# Side-chain substitutions in an antibody Fv against a PadR-like regulator

The target was a PadR-like family transcriptional regulator from Eubacteriales.

Target sequence (residues cited without a prefix): MADFENQLKKGILSMLVLKLLKEKDMYGYEIIQKLEELSEGYHSLKEGTLYPMLYKFEDKGWVESYKVSFDEERKIPRKYYKITEHGKIEAFNQDMAWHILNEKTNKVLKYIDNKGGGNL

Starting Fv (heavy chain H: and light chain L:, each numbered sequentially): VH: EVQLQQSGPELVKPGASVKISCKASGYSFDDLVINWVKQSHGKNLEWIGLIEADNDKTRYNQKFKGKATLTVDKSSRTAYMELLSLTSEDSAVYYCARNNLETAAMDVWGAGTTVTVSS VL: DIQMTQTTSSLSASLGDRVTISCRASQDIDHELHWYQQKPDGTVNLLIFYASLLQSGVPSRFSGSGSGTDYSLTISNLEQEDIATYFCQQIYSYPLTFGGGTKLEIK

Predicted starting complex, target first:
Amino acid sequence: MADFENQLKKGILSMLVLKLLKEKDMYGYEIIQKLEELSEGYHSLKEGTLYPMLYKFEDKGWVESYKVSFDEERKIPRKYYKITEHGKIEAFNQDMAWHILNEKTNKVLKYIDNKGGGNL
Amino acid sequence: EVQLQQSGPELVKPGASVKISCKASGYSFDDLVINWVKQSHGKNLEWIGLIEADNDKTRYNQKFKGKATLTVDKSSRTAYMELLSLTSEDSAVYYCARNNLETAAMDVWGAGTTVTVSS
Amino acid sequence: DIQMTQTTSSLSASLGDRVTISCRASQDIDHELHWYQQKPDGTVNLLIFYASLLQSGVPSRFSGSGSGTDYSLTISNLEQEDIATYFCQQIYSYPLTFGGGTKLEIK
């Protein structure tokens, strides 16, 4: 049961991270905390999963990183991640793929459920 | 694999200055952000300031402005802290610590440098 | 400056015990708090960052919690190697500041 649920979560993490980065540039642990907050703990992203994913995104040109030195905003120097224009297109494609998957999967499930309730 | 090697203990007279080194190994120096921390009487930790190796930018705790000067030498991969006009109140253990850019935490610390100001 | 208060300066517990070390900030620091362990030989290790995230290589018996102004470090199943002084640190604003430390001894 947990193995199936974990596979489902892994399949959508890429979409969720790209979508968060469409809102604003974030440092890695800001992504982890925001995802946990918005999902009420359901999506608990670890650094061992997040950073390899961000490296893959950079390699594909979907995301780039930059160091922010401290400035007038009093930020400790941190590495921030920013979605590129190519990454925004990919985020849209993944979002659409998920919605289509959800819709078509639910059609199958509703057919089966209606069959159980359609006696006589 | 990432290490910070600090210079050895210093015994100095009041009014002198001292320069403490912190050499980085196993790490890209251009991404290095080094904090300096004072520990008095084996207890209190005080943040002195930080320096970014790629641009030489420094930020100081106001308490240590005029007392401490932070520099880096990229060719030797070494950060330095110079302490001026030493008094007995400057006797402490001084640490350098790397600031991790992902977490903003001091995740690698040097072993510390003991400075003793003899009266 | 943000003051970090660890009201318990020393703590004594037995092997296998569960202990909690408290840290309070003078203002809301929005989880921008780290925990460090200083061994008796002076070695300093990062344990927890952003209040609750476990540093790589740190045993899972260490955990952090809290929000706003009140934070804690919990150590379960105390081991001999846990003899150390524990410091919290805020990174919310400059200057960065540490708590006064909590010395843990095992009997």
């Amino acid at each position: 049961m947990a193995d199936f649920e974990n596979q489902l979560k892994k399949g959508i993490l890429s979409m969720l991270v790209l979508k968060l980065l469409k809102e604003k540039d974030m440092y890695g642990y800001e992504i982890i905390q925001k995802l946990e907050e918005l999902s009420e703990g359901y999506h608990s992203l670890k650094e061992g999963t997040l950073y390899p994913m961000l490296y893959k995104f950079e390699d594909k040109g979907w995301v780039e990183s930059y160091k922010v030195s401290f400035d007038e905003e009093r930020k400790i120097p941190r590495k921030y991640y920013k979605i590129t224009e190519h990454g925004k297109i990919e985020a849209f494609n993944q979002d659409m793929a998920w919605h289509i998957l959800n819709e078509k999967t639910n059609k199958v499930l509703k057919y089966i459920d209606n069959k159980g309730g359609g006696n006589l | 694999e990432v290490q910070l090697q600090q210079s050895g203990p210093e015994l100095v007279k009041p009014g002198a200055s001292v320069k403490i080194s912190c050499k980085a190994s196993g790490y890209s120096f251009d991404d290095l952000v080094i904090n300096w921390v004072k520990q008095s009487h084996g207890k209190n930790l005080e943040w002195i300031g930080l320096i970014e190796a790629d641009n030489d930018k420094t930020r100081y705790n106001q308490k240590f402005k005029g007392k401490a000067t932070l520099t880096v030498d990229k060719s030797s991969r070494t950060a330095y802290m110079e302490l001026l006009s030493l008094t007995s109140e400057d006797s402490a253990v001084y640490y350098c610590a790397r600031n991790n850019l992902e977490t903003a935490a001091m995740d690698v610390w040097g072993a510390g440098t003991t400075v003793t100001v003899s009266s | 400056d943000i003051q970090m208060t660890q009201t318990t300066s020393s703590l004594s517990a037995s092997l296998g015990d569960r202990v909690t070390i408290s840290c309070r900030a003078s203002q809301d620091i929005d989880h921008e708090l780290h925990w460090y362990q200083q061994k008796p030989d002076g070695t300093v290790n990062l344990l927890i960052f952003y209040a609750s995230l476990l540093q790589s290589g740190v045993p899972s018996r260490f955990s952090g919690s809290g929000s706003g102004t009140d934070y804690s470090l919990t150590i379960s199943n105390l081991e001999q190697e846990d003899i150390a002084t524990y410091f919290c640190q805020q990174i919310y604003s400059y200057p960065l500041t540490f708590g006064g430390g909590t010395k843990l001894e095992i009997k």

All structures and binding effects described here were predicted by computation rather than measured.

Step 1. The first variant had tyrosines in place of L:Glu32 in CDR-L1 and L:Phe49 in the framework. Against the target, it was predicted to perform worse than the starting design, which remained the incumbent. L:Tyr49 moved from Tyr29 to a hydrogen bond with Glu47, while L:Tyr32 traded a salt bridge with Arg78 for a hydrogen bond to Tyr27. The lost charge pair may have outweighed both gains.

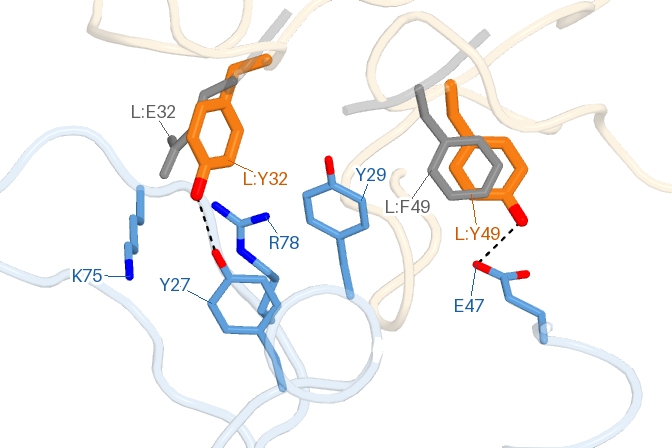
Tyrosines in place of L:Glu32 and L:Phe49 near Tyr27, Tyr29, Glu47 and Arg78, with old side chains gray, new ones orange and target residues blue. The close-ups each come from a single predicted structure, whose polar contacts are dashed; the text goes by what most predictions agree on, which may be fewer bonds.

Step 2. Valine went in place of H:Leu50 in CDR-H2, and aspartate in place of L:Leu53 in CDR-L2. The prediction was that this variant might well bind less tightly than the incumbent, and it was dropped. H:Val50 met Phe70, and L:Asp53 added a hydrogen bond while still lying against Tyr29. These gains did not explain the result, although partly burying a carboxylate can be costly.

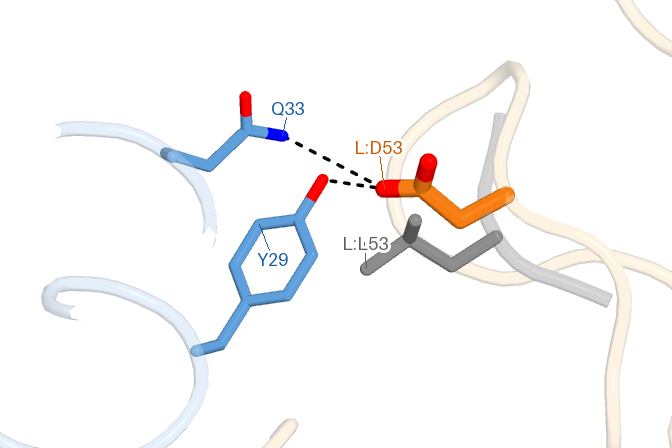
Aspartate in place of L:Leu53, with Tyr29 and Gln33.

Step 3. Carrying glutamine in place of H:Glu102 in CDR-H3 and histidine in place of L:Gln55 in CDR-L2, the Fv was predicted to bind better and became the incumbent. H:Gln102 left Lys79 but kept the hydrogen bond to Tyr81 and added one from its backbone to Tyr51. L:His55, replacing a residue with no stable partner, hydrogen-bonded to Glu47, as did L:Ser56. Closer polar pairing with this helical patch probably helped, but neither substitution could be credited separately.

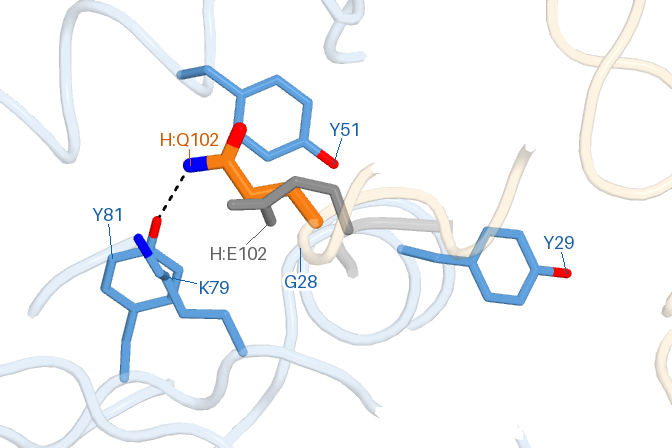
Glutamine in place of H:Glu102, with Tyr51, Lys79 and Tyr81.

Step 4. With glutamine in place of H:Glu52 in CDR-H2 and glutamate in place of L:Pro95 in CDR-L3, predicted performance fell below the incumbent's. The neutral amide reduced a salt bridge with Lys67 to a hydrogen bond and lost the bond to Ser69, while L:Glu95 found no lasting partner. This suggested that Lys67 was better served by an acid.

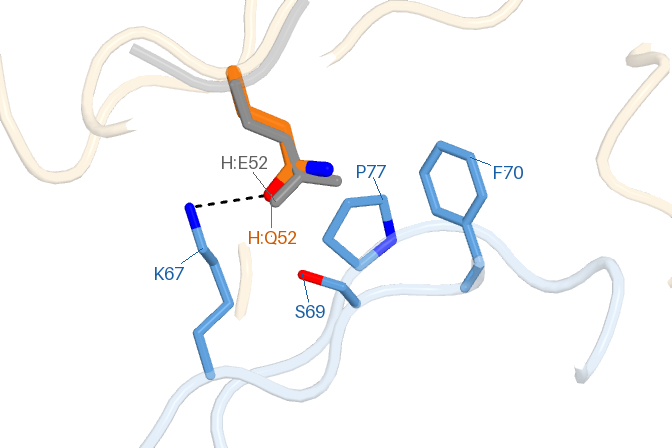
Glutamine in place of H:Glu52, with Lys67, Ser69 and Pro77.

Step 5. Taken alone, valine in place of L:Leu54 in CDR-L2 was expected to leave binding about as tight, so the incumbent stayed. Leucine had only grazed Glu47, and the shorter valine made no consistent contact. A hydrogen bond from L:Ser56 to Glu47 disappeared at little apparent cost.

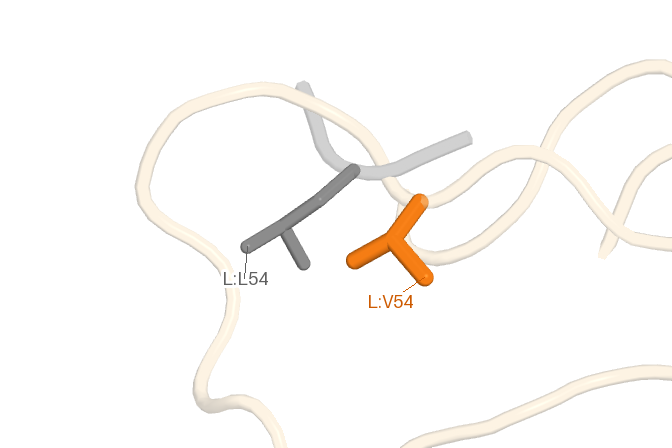
Valine in place of L:Leu54, with no target residue near enough to draw.

Step 6. Carrying methionine in place of L:Glu32, the Fv was predicted to bind far worse than the incumbent. Glutamate had formed salt bridges with Lys75 and Arg78, whereas uncharged methionine held neither. Packing around Ile76 also shifted, and the backbone bond from H:Gln102 to Tyr51 was lost. As a lone substitution, this pointed strongly to a need for negative charge here.

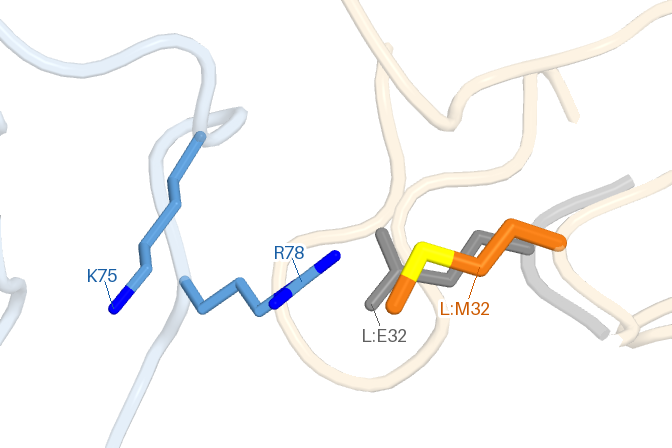
Methionine in place of L:Glu32, with Lys75 and Arg78.

Step 7. Phenylalanine went in place of H:Gln102, and isoleucine in place of L:Tyr92 in CDR-L3. Computed performance was on par with the incumbent, which was retained. The ring lay against Gly28, Glu47, Leu50, Tyr51, Leu54 and Tyr81, but glutamine's hydrogen bonds vanished, as did the links from L:Tyr92 and L:Glu32 to Lys75. Broader nonpolar packing may have offset the polar losses.

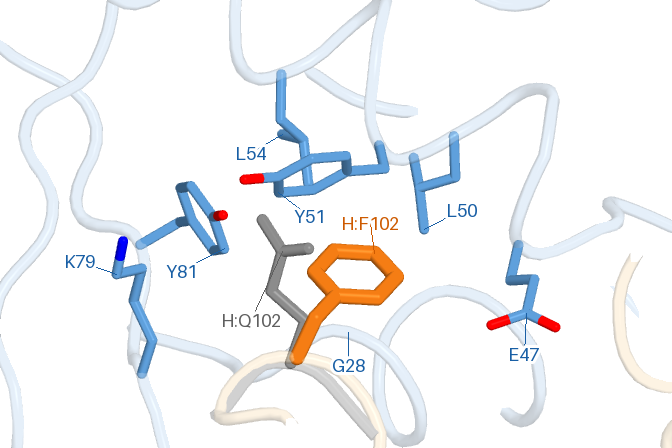
Phenylalanine in place of H:Gln102, with Leu50, Tyr51, Leu54 and Tyr81.

Step 8. A variant with lysine in place of L:Phe49 and methionine in place of L:Leu53 was expected to bind about as tightly as the incumbent and was not adopted. Methionine kept the contact with Tyr29 and also reached Glu47. Lysine formed a salt bridge with Glu47, which lost its hydrogen bonds to L:His55 and L:Ser56. That acid seemed merely to have changed partners.

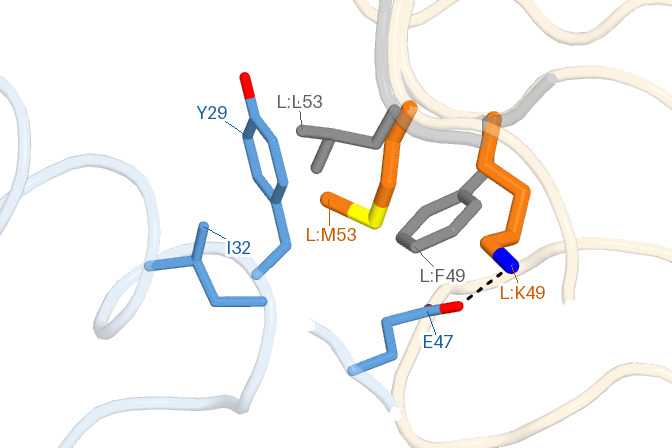
Lysine in place of L:Phe49 and methionine in place of L:Leu53, with Tyr29, Ile32 and Glu47.

Step 9. Carrying tyrosine in place of H:Glu52 and leucine in place of H:Gln102, the Fv was modelled as binding worse than the incumbent. H:Tyr52 rested on Phe70 and Pro77 but gave up the bonds to Lys67 and Ser69, and the salt bridge from H:Lys57 to Asp71 also broke. H:Leu102 packed against Tyr51 and Tyr81 and made backbone bonds with Gly28 and Tyr29. The polar losses in CDR-H2 seemed the likelier cause.

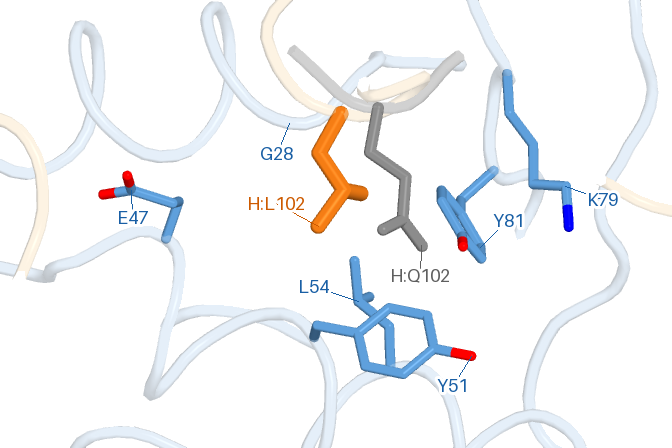
Leucine in place of H:Gln102, with Gly28, Tyr51 and Tyr81.

Step 10. The variant with glycine in place of H:Ala104 in CDR-H3 was predicted to perform worse than the incumbent. Both residues only brushed Ile76 and Arg78, so direct contacts gave no explanation. Glycine may have loosened the loop, consistent with the loss of the nearby backbone bond from H:Gln102 to Tyr51.

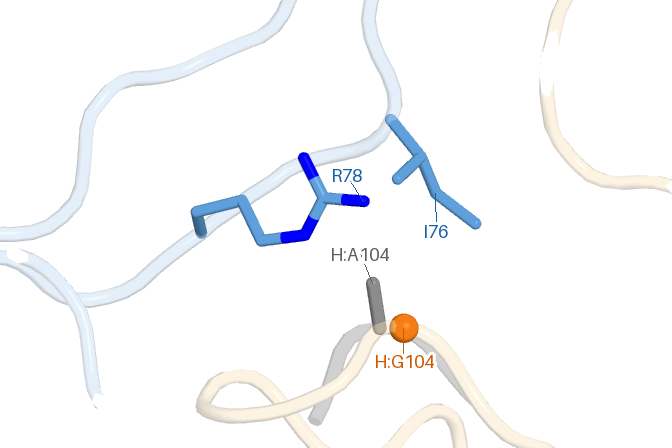
Glycine in place of H:Ala104, with Ile76 and Arg78.

Step 11. On its own, alanine in place of L:Tyr94 in CDR-L3 left the expected affinity much the same, and the incumbent stood. Contacts with Lys75 and Ile76 went with the ring, but the backbone hydrogen bonds to Arg74 survived. The main chain apparently did much of the work at this position.

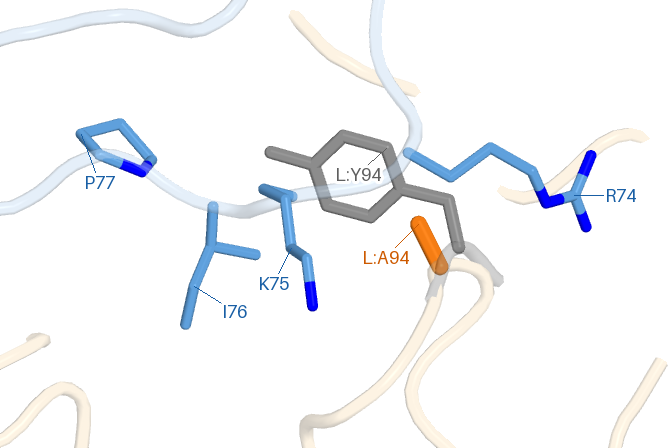
Alanine in place of L:Tyr94, with Arg74, Lys75 and Ile76.

Step 12. Carrying leucine in place of L:Ile91 in CDR-L3, the Fv was predicted to bind like the incumbent and did not replace it. Both isomers made only glancing contact with Ile76 and Arg78, which probably made the position of the branch unimportant.

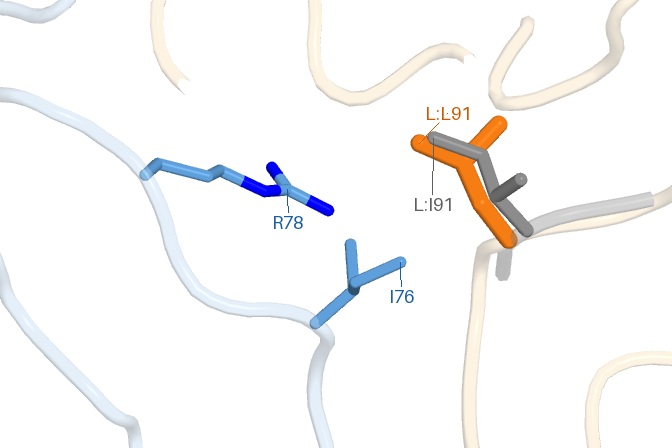
Leucine in place of L:Ile91, with Ile76 and Arg78.

Step 13. Histidine went in place of H:Asn99 in CDR-H3, and tyrosine in place of L:Ser93 in CDR-L3. The variant was predicted to perform better against the target and became the incumbent. Histidine preserved the packing against Ile76 and added a hydrogen bond to the Pro77 backbone. Tyrosine lay along Arg74 and Lys75, whose long aliphatic stems suit an aromatic ring, where serine had scarcely reached Arg74. H:Asp30 also gained a salt bridge with Lys79. Either substitution, or both, may have improved the fit around this target loop.

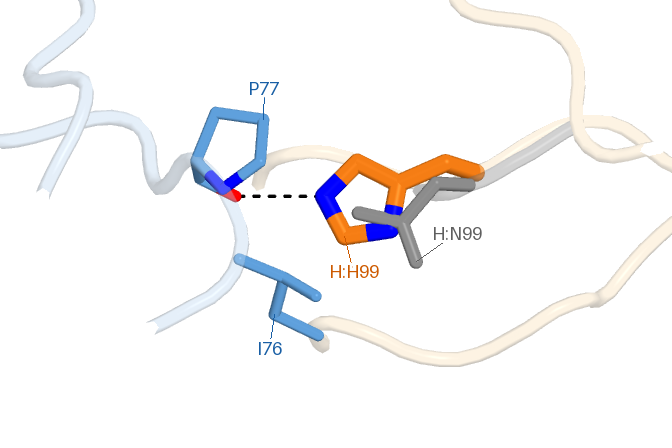
Histidine in place of H:Asn99, with Ile76 and Pro77.

Step 14. With valine in place of L:Glu32 and phenylalanine in place of L:Tyr50 in CDR-L2, the variant was expected to bind less tightly than the incumbent. Phenylalanine kept the packing against Tyr29, but valine could not form salt bridges with Lys75 or Arg78. Removal of this acid was again the probable cause.

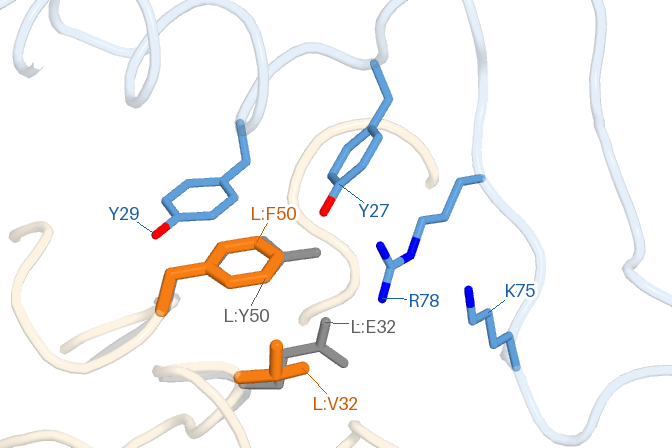
Valine in place of L:Glu32 and phenylalanine in place of L:Tyr50, with Tyr29, Lys75 and Arg78.

Step 15. Carrying glutamate in place of H:Phe29 in CDR-H1, the Fv was computed to bind like the incumbent, which was kept. Packing against Tyr55 gave way to a salt bridge with Lys79, but H:Asp30 lost its own bridge to that lysine. The charge pair had apparently just moved.

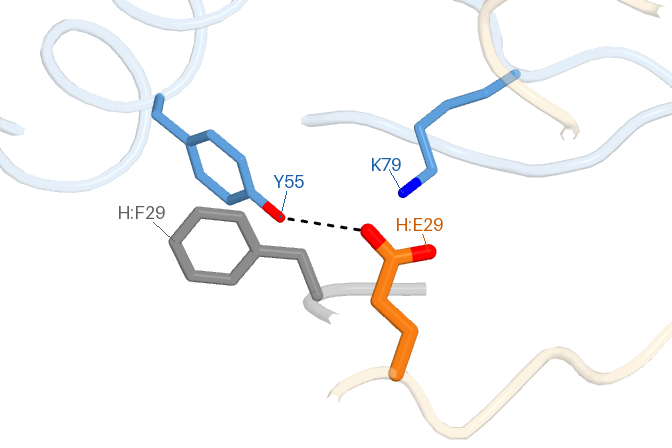
Glutamate in place of H:Phe29, with Tyr55 and Lys79.

Step 16. With tyrosine in place of H:Glu52 and isoleucine in place of L:Tyr94, predicted performance was far worse than the incumbent's. Isoleucine retained the packing from Arg74 to Ile76, though it lost a backbone bond to Arg74. H:Tyr52 touched Lys67 but forfeited the salt bridge and the bond to Ser69. H:Leu101 also withdrew from Lys67 and Arg78, and H:Asp107 approached the like-charged Glu47. Losing H:Glu52 probably contributed, although its share was not isolated.

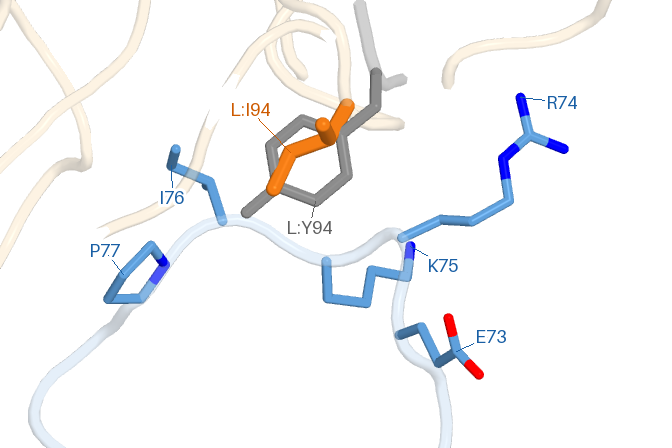
Isoleucine in place of L:Tyr94, with Arg74, Lys75 and Ile76.

Step 17. Taken alone, aspartate in place of H:Ala104 was predicted to tighten binding, and the variant became the incumbent. Where alanine had hardly reached the target, aspartate packed against Ile76 and formed a salt bridge with Arg78, which also gained a hydrogen bond with L:Tyr50. These gains apparently outweighed the lost hydrogen bonds from H:Leu101 to Lys79 and from H:Gln102 to Tyr81.

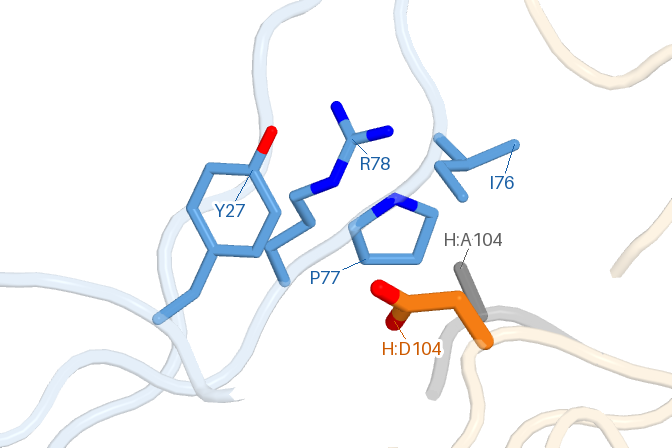
Aspartate in place of H:Ala104, with Ile76, Pro77 and Arg78.

This last incumbent was the best design overall. It carried H:His99, H:Gln102, H:Asp104, L:His55 and L:Tyr93, and was predicted to bind far better than the starting Fv.

Final sequence: VH: EVQLQQSGPELVKPGASVKISCKASGYSFDDLVINWVKQSHGKNLEWIGLIEADNDKTRYNQKFKGKATLTVDKSSRTAYMELLSLTSEDSAVYYCARHNLQTDAMDVWGAGTTVTVSS VL: DIQMTQTTSSLSASLGDRVTISCRASQDIDHELHWYQQKPDGTVNLLIFYASLLHSGVPSRFSGSGSGTDYSLTISNLEQEDIATYFCQQIYYYPLTFGGGTKLEIK

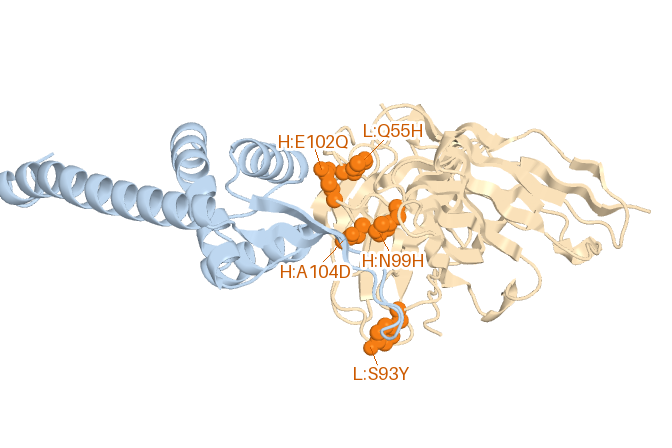
The final complex, with the target pale blue, the binder pale orange and side chains that differ from the start as orange spheres.

For this target, the predictions favored acids facing its basic residues: L:Glu32 and H:Asp104 at Arg78, and H:Glu52, alongside H:Asp54, at Lys67. They also favored enclosing the loop from Arg74 to Pro77, with rings at H:His99 and L:Tyr93 and backbone hydrogen bonds from L:Tyr94, whose own ring was dispensable. On the helical side, the hydrogen-bonding pair of H:Gln102 and L:His55 suited Tyr51 and Glu47, although a variant with phenylalanine in place of H:Gln102 fared comparably. The predictions argued against removing the charge of L:Glu32 or H:Glu52 and against glycine at the position of H:Asp104, and they offered no reward for a new salt bridge that merely displaced existing bonds.